Designing a minibinder against HspQ

How can a small protein grip a surface made largely of loops, where exposed backbone, greasy side chains and charges of both signs lie close together? This site on heat shock protein HspQ, from a Pseudomonadota bacterium, poses that problem for a 75-residue minibinder. Every structure and binding outcome described here is computed rather than measured.

The target sequence is: MPDRMFAKFSLGQVVYHRDLKYRGVVVDVDPMFLGDGETASRAVSEDEPLDRPWYHVLGDGKEYVTYVSENRLSADESGEPVVHPSLMLFFKGYEGDHYIPRRIAN

The starting binder is: MNLKPGQKLKAKHGNKTYTATIESITPSPDDPSELSVNLLIPVKGMIIPLPIKRSKIKSEDDLIRKLERFLRRVN

This is the structural model for those sequences.
Amino acid sequence: MPDRMFAKFSLGQVVYHRDLKYRGVVVDVDPMFLGDGETASRAVSEDEPLDRPWYHVLGDGKEYVTYVSENRLSADESGEPVVHPSLMLFFKGYEGDHYIPRRIAN
Amino acid sequence: MNLKPGQKLKAKHGNKTYTATIESITPSPDDPSELSVNLLIPVKGMIIPLPIKRSKIKSEDDLIRKLERFLRRVN
């Protein structure tokens, strides 16, 4: 089988945390867990794989970025926008089902 | 411009060249009258999906520029 890893979600995609029941917008993705040792130990104890993608998420109704294993996320099917105070720092708009990243100055 | 599934596009960031592939072109979930060009981009040790609305792509060069913007975001 291929030795390449597929990420399920892209930047600007709206996702749903199935266990904690919140929606959010992906702002970045890592190919593996990059958190500290204490959070890594907790992720292992909760059967969360550290060698798969982990997502930085702006959660609807939150004021901070969450760090979530791909295993906990599904694509959001509501089509609703997300409310987060940092959203416009990362995105310039919403196109009905995903957020459009801001341009980076050349 | 005639975009098709399987088409490969070369985009650059820094001193590296990335090859994205058009996996599919399908109706957009939020507007069935709109098409989504569904790209796969190998970056950061992963293959990341990137859907782009067909109506937002003015040329193949424009699509490559959009890919290069994405690469700046994720690197």

Each candidate is made from the incumbent, the best design so far, and compared with it. Residues belong to the binder unless marked as the target's.

What does R73->L do to a helix position where arginine touches target I104 and hydrogen-bonds to the backbone of target F90? Computed binding goes down. The candidate cannot be placed reliably on the target, so no contacts are available to explain the drop.

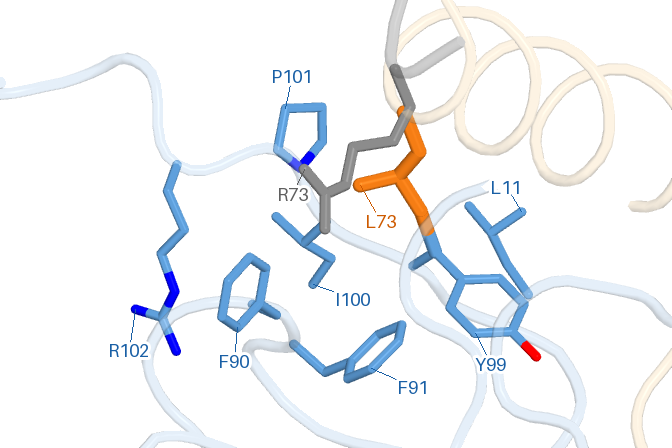
R73->L is shown near target L11, F90 and P101, with the old side chain gray, the new one orange and target residues blue. Each close-up shows one of several predicted models, with close polar atoms joined by dashes; the text goes by what most predictions agree on, which may be fewer bonds.

How does D30->F fare, replacing a loop aspartate that rests against the like-charged target D97? Computed binding stays about level, and the incumbent remains. Phenylalanine touches target E77, G79 and D97; any relief from repulsion may be offset by putting a greasy ring among acids.

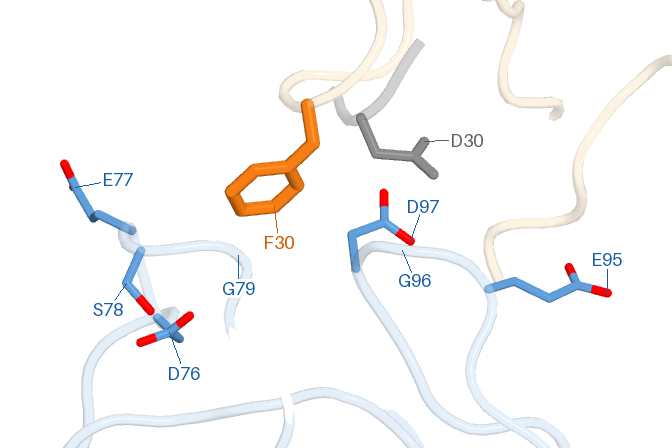
D30->F is shown with target E77, G79 and D97.

What about R73->V, which removes the arginine touching target F90 and I104? Computed binding is essentially unchanged, and arginine stays. Valine settles against target L11 and P101, so a compact hydrophobic contact may compensate for the lost hydrogen bond.

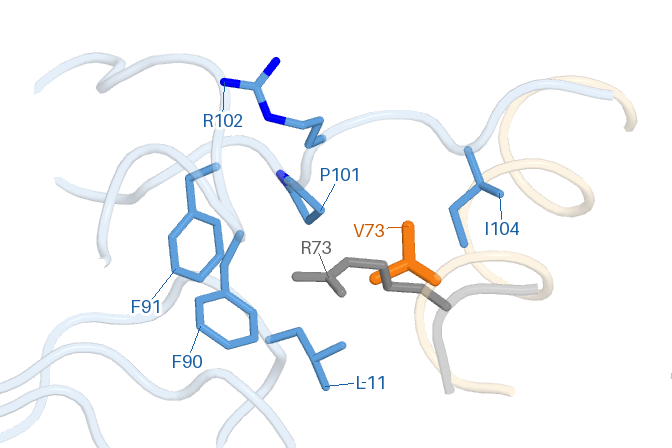
R73->V is shown with target L11, F90 and P101.

Does P51->I matter, when this proline in the fourth strand has no lasting target contact? Computed binding goes up, and the mutation is kept. Isoleucine only grazes target H98, but K53 gains a salt bridge to target D97 and contact with target H98. Removing proline's backbone constraint may let the strand seat its neighbors better.

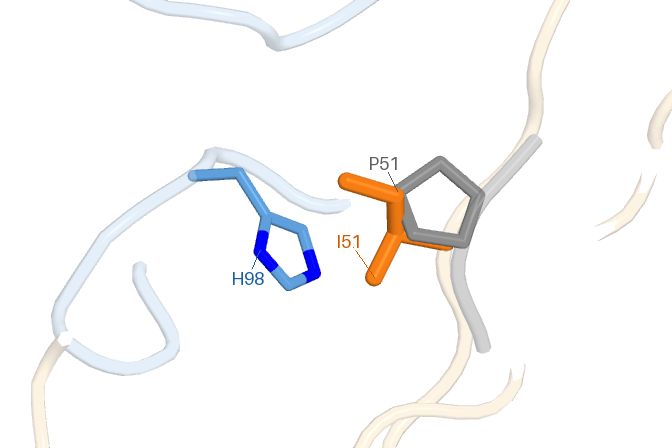
P51->I is shown beside target H98.

What follows from K44->R, where the loop lysine pairs with target D28 and hydrogen-bonds to the backbone of target V29? Computed binding goes down sharply. Arginine keeps both interactions, but L40 leaves target F6, M46 leaves target P53, and R73 loses its bond to target F90. The bulkier group may shift the binder as a whole.

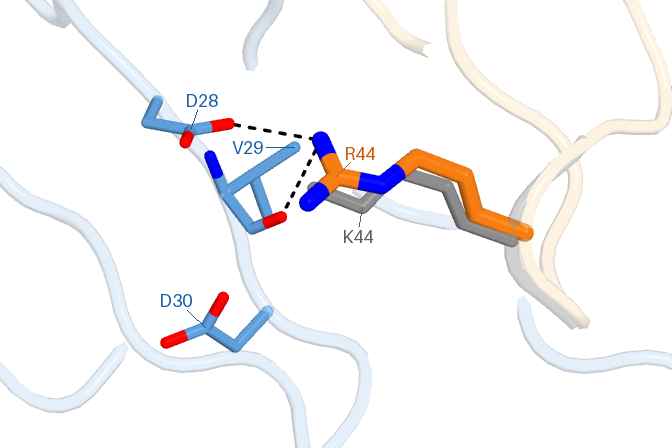
K44->R is shown with target D28, V29 and D30.

How does R73->K compare, now that arginine lies against target L11 and F90 and bonds to the backbones of target F90 and R102? Computed binding goes down. Lysine merely brushes target L11, P101 and R102. It keeps the charge but apparently offers neither arginine's hydrogen bonds nor valine's snug fit.

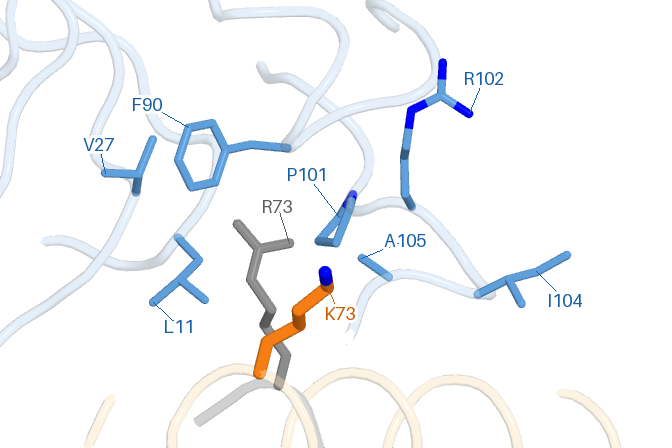
R73->K is shown with target L11, F90 and R102.

What happens with I48->Q, at a fourth-strand position resting on target S10? Computed binding goes down steeply, and no dependable bound arrangement emerges. The flanking I47 and P49 hydrogen-bond to the target through their backbones, and a hydrophobic, strand-favoring isoleucine may help hold them in place.

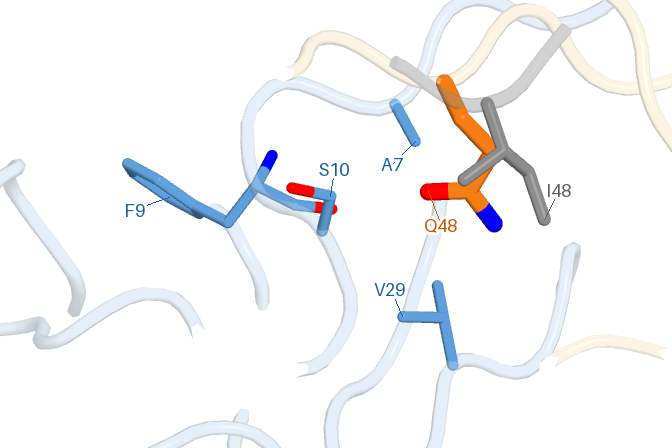
I48->Q is shown with target A7, F9, S10 and V29.

What comes of G45->R, which adds a side chain to a loop glycine that skims target M5? Computed binding goes down. A backbone hydrogen bond forms with target M5, but M46 loses target P53. The loop may need the backbone angles that glycine adopts most easily.

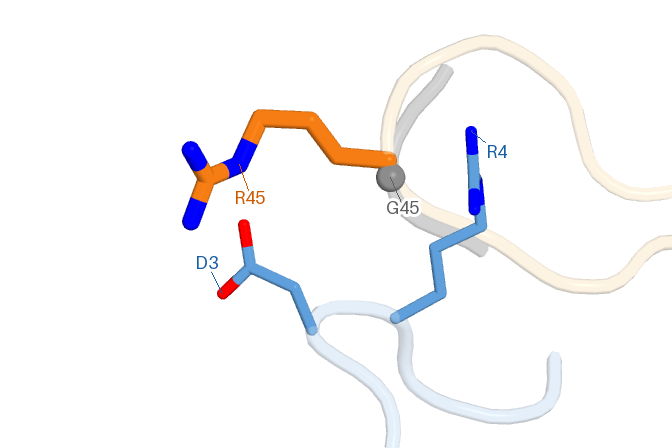
G45->R is shown near target D3 and R4.

How does K44->R/L50->Q fare, changing the lysine that holds target D28 and V29 along with a fourth-strand leucine that hardly reaches target S10? Computed binding goes up, and both mutations enter the incumbent. R44 retains lysine's partners, while Q50 lies against target L11 and hydrogen-bonds to its backbone. I48 moves from target S10 to target V29, although M46 again loses target P53 and R73 its bond to target F90. Since K44->R alone is harmful, the gain points to glutamine, whose amide can bond to exposed backbone as leucine's side chain cannot.

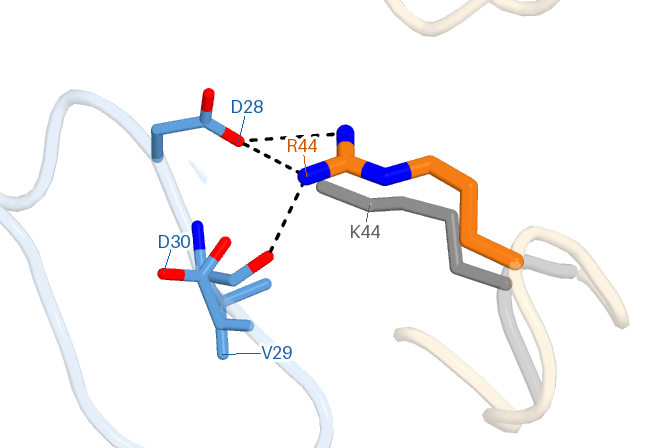
K44->R is shown beside target D28, V29 and D30.

What is the effect of P29->D/K53->Y, where the loop proline touches target D97 and the strand lysine touches target E95? Computed binding goes down a long way, leaving the binder's placement uncertain. Adding an acid and removing a base beside an acidic loop plausibly causes repulsion, but neither mutation is tested alone.

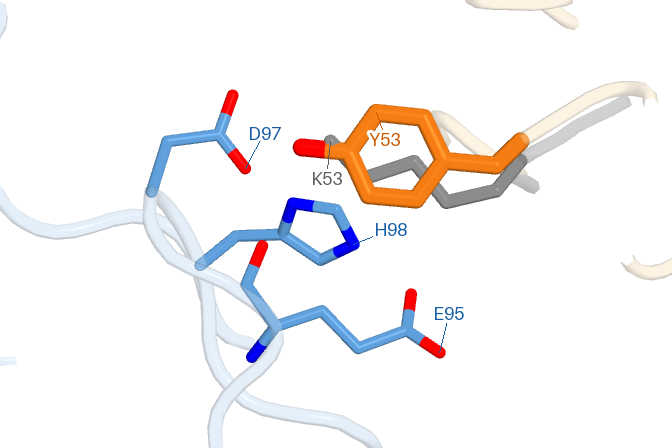
K53->Y is overlaid on the earlier design's pose near target E95, D97 and H98.

What does F70->Y do, adding a hydroxyl to the helix phenylalanine that sits on target L11? Computed binding goes down markedly. Tyrosine keeps that contact and adds target R103 and I104, while K53 pairs with target E95 and R69 meets target N106. These gains do not explain the loss, though burying a hydroxyl may be costly.

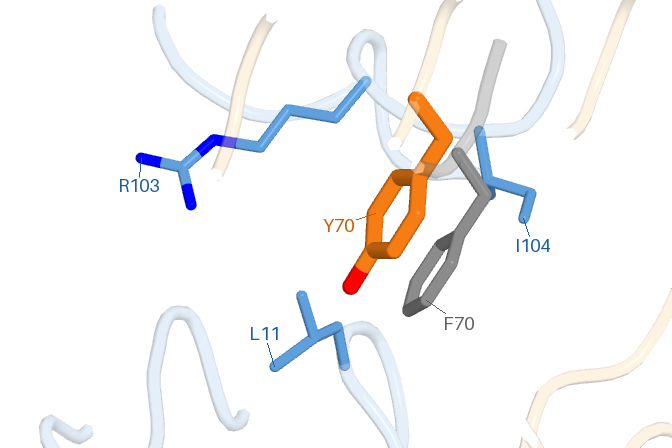
F70->Y is shown with target L11, R103 and I104.

Does I51->L make a difference, given that isoleucine only brushes target H98? Computed binding goes down sharply. Leucine finds no steady partner, R44 loses its bond to target V29, and Q50 no longer nestles against target L11. Isoleucine's branching near the backbone may support the strand's shape.

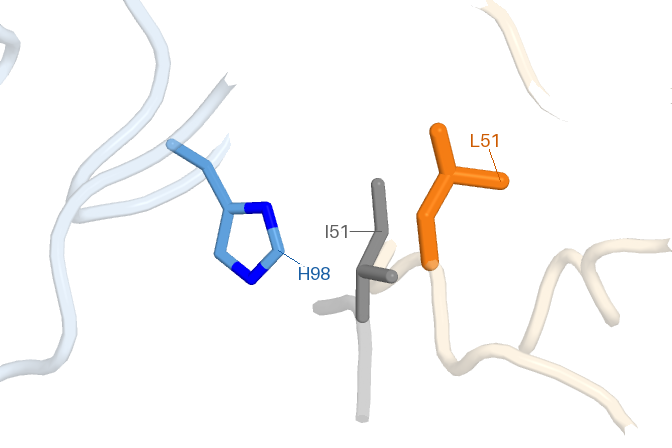
I51->L is shown beside target H98.

What about R69->D, reversing the charge of a helix residue in light contact with target R103, A105 and N106? Computed binding goes up strongly, making this the incumbent. Aspartate forms a salt bridge with target R103, probably turning repulsion into attraction. Q50 also gains contact with target S10, and R72 bonds to the backbone of target I104 despite nearing the positive target R103.

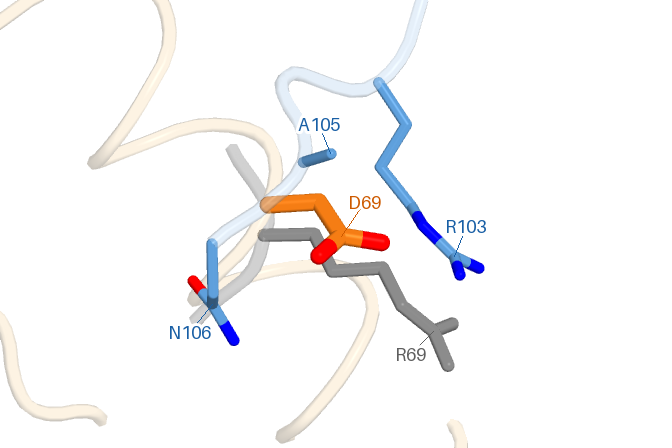
R69->D is shown with target R103, A105 and N106.

How does G45->H/I51->M compare, when glycine grazes target M5 and isoleucine now rests on target H98? Computed binding goes down. H45 makes a backbone bond with target M5, M51 keeps target H98, and P42 reaches target R4. However, the salt bridges from R44 to target D30 and from K53 to target D97 disappear, as does R72's bond to target I104. Either mutation could be shifting the strand.

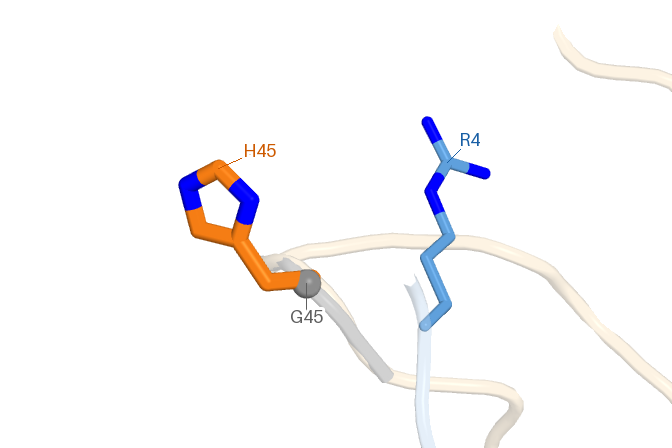
G45->H is shown near target R4.

What follows from K56->Q, neutralizing a loop lysine at the edge of contact with target E95? Computed binding goes down substantially. Glutamine touches that residue just as lightly, and Q50 loses target S10. Attraction to the target's acidic loop may matter even without a close salt bridge.

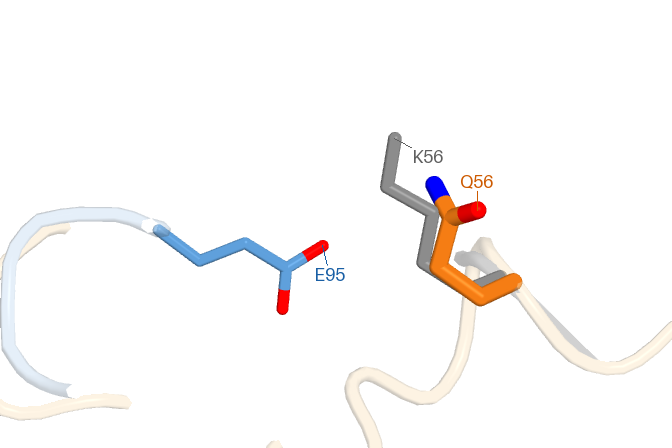
K56->Q is shown beside target E95.

How does K53->R fare, where lysine touches target E95 and H98 and pairs with target D97? Computed binding goes down. Arginine turns to target E95, making a salt bridge and a bond to its backbone, while R72 loses its bond to target I104. Lysine's reach toward target D97 and H98 seems the better match.

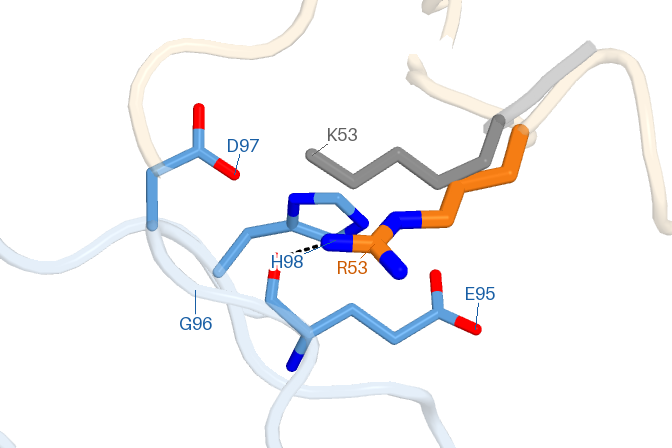
K53->R is shown with target E95, D97 and H98.

What happens with R44->K/P49->L, when arginine holds target D28, V29 and D30, and the strand proline sits on target A7 and F9 with a backbone bond to target S10? Computed binding goes down heavily, and the model finds no trustworthy placement. Earlier incumbents tolerate K44, which casts suspicion on losing proline's fit, but the two effects are not separated.

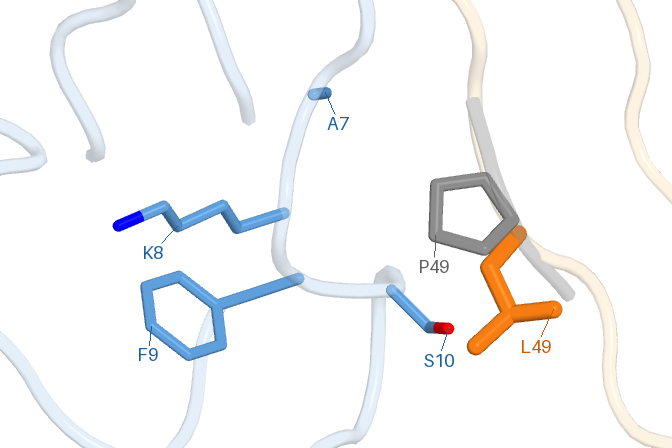
P49->L is overlaid on the earlier design's pose near target A7, F9 and S10.

What does R73->K do in this incumbent, where arginine touches target F90 and P101 and bonds to the former's backbone? Computed binding goes down sharply. Lysine touches only target L11, Q50 loses target S10, and R72 loses its bond to target I104. Charge alone again seems insufficient to seat the helix.

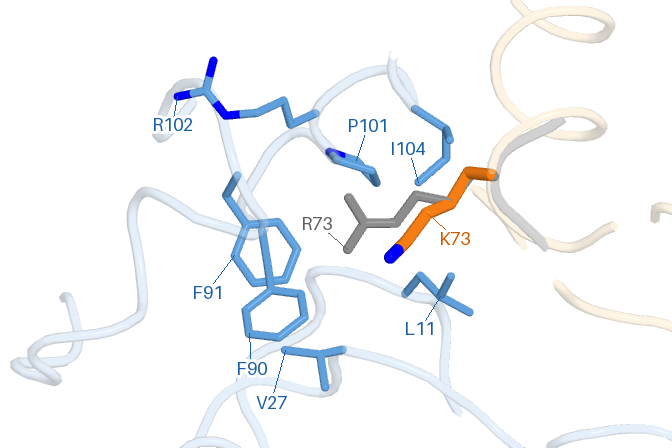
R73->K is shown with target L11, F90 and P101.

What comes of P29->V/Q50->F, replacing a proline that skims target D97 and the glutamine that touches target S10 and bonds to target L11? Computed binding goes down greatly. Valine contacts target E77 and D97, with a backbone bond to the latter, and P49 and V74 gain contacts. Phenylalanine, however, only grazes target S10, R44 loses its salt bridge to target D30, and D69 and F70 lose their packing on target R103 and L11, respectively. Losing glutamine's hydrogen bond is a plausible cause, though valine may contribute.

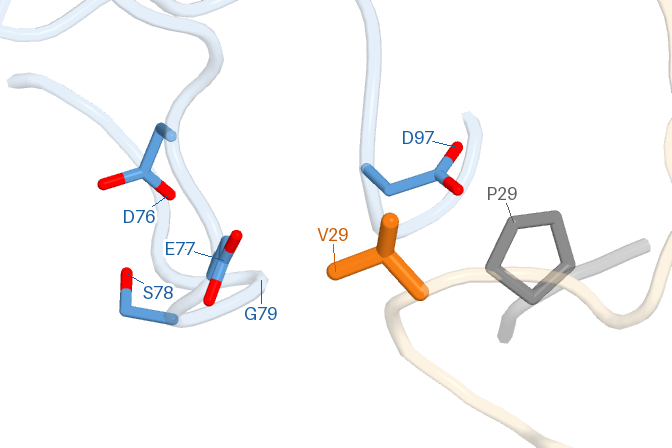
P29->V is shown with target E77 and D97.

The best design overall carries K44->R/L50->Q/P51->I/R69->D. Its computed binding is far above the start's, and its interface is predicted with confidence.

Its sequence is: MNLKPGQKLKAKHGNKTYTATIESITPSPDDPSELSVNLLIPVRGMIIPQIIKRSKIKSEDDLIRKLEDFLRRVN

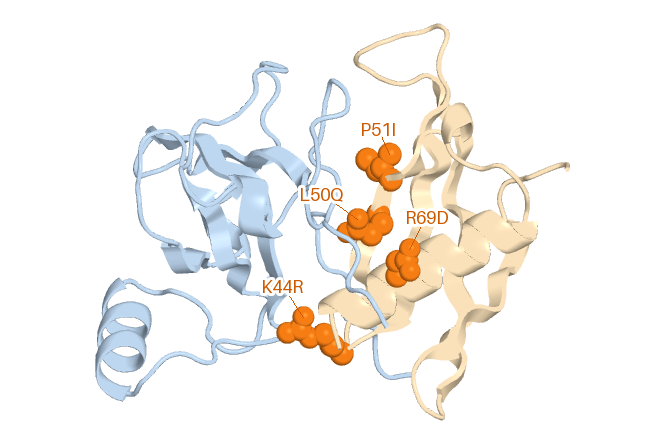
The final complex is shown with the target pale blue, the binder pale orange and side chains that differ from the start as orange spheres.

The predictions favor a binder that lays a strand along target residues 4 to 11, with backbone hydrogen bonds from I47 and P49. Hydrophobic M46 and I48 cover target V29, an amide at 50 bonds to the backbone of target L11, and isoleucine suits position 51. Charges should complement each patch: arginine at 44 by target D28 and D30, favored here only alongside Q50, lysines at 53 and 56 near the target's acidic loop, and aspartate at 69 opposite target R103. On the helix, phenylalanine at 70 covers target L11, and arginine at 73 bonds to the backbone of target F90, although valine does about as well in the starting design.

The predictions disfavor glutamine at 48, a hydroxyl on the ring at 70, loss of the charge at 56 and, probably, large replacements for G45. They also warn against treating similar residues as interchangeable, since swapping lysine and arginine, or replacing isoleucine with leucine, can disturb contacts well beyond the mutation.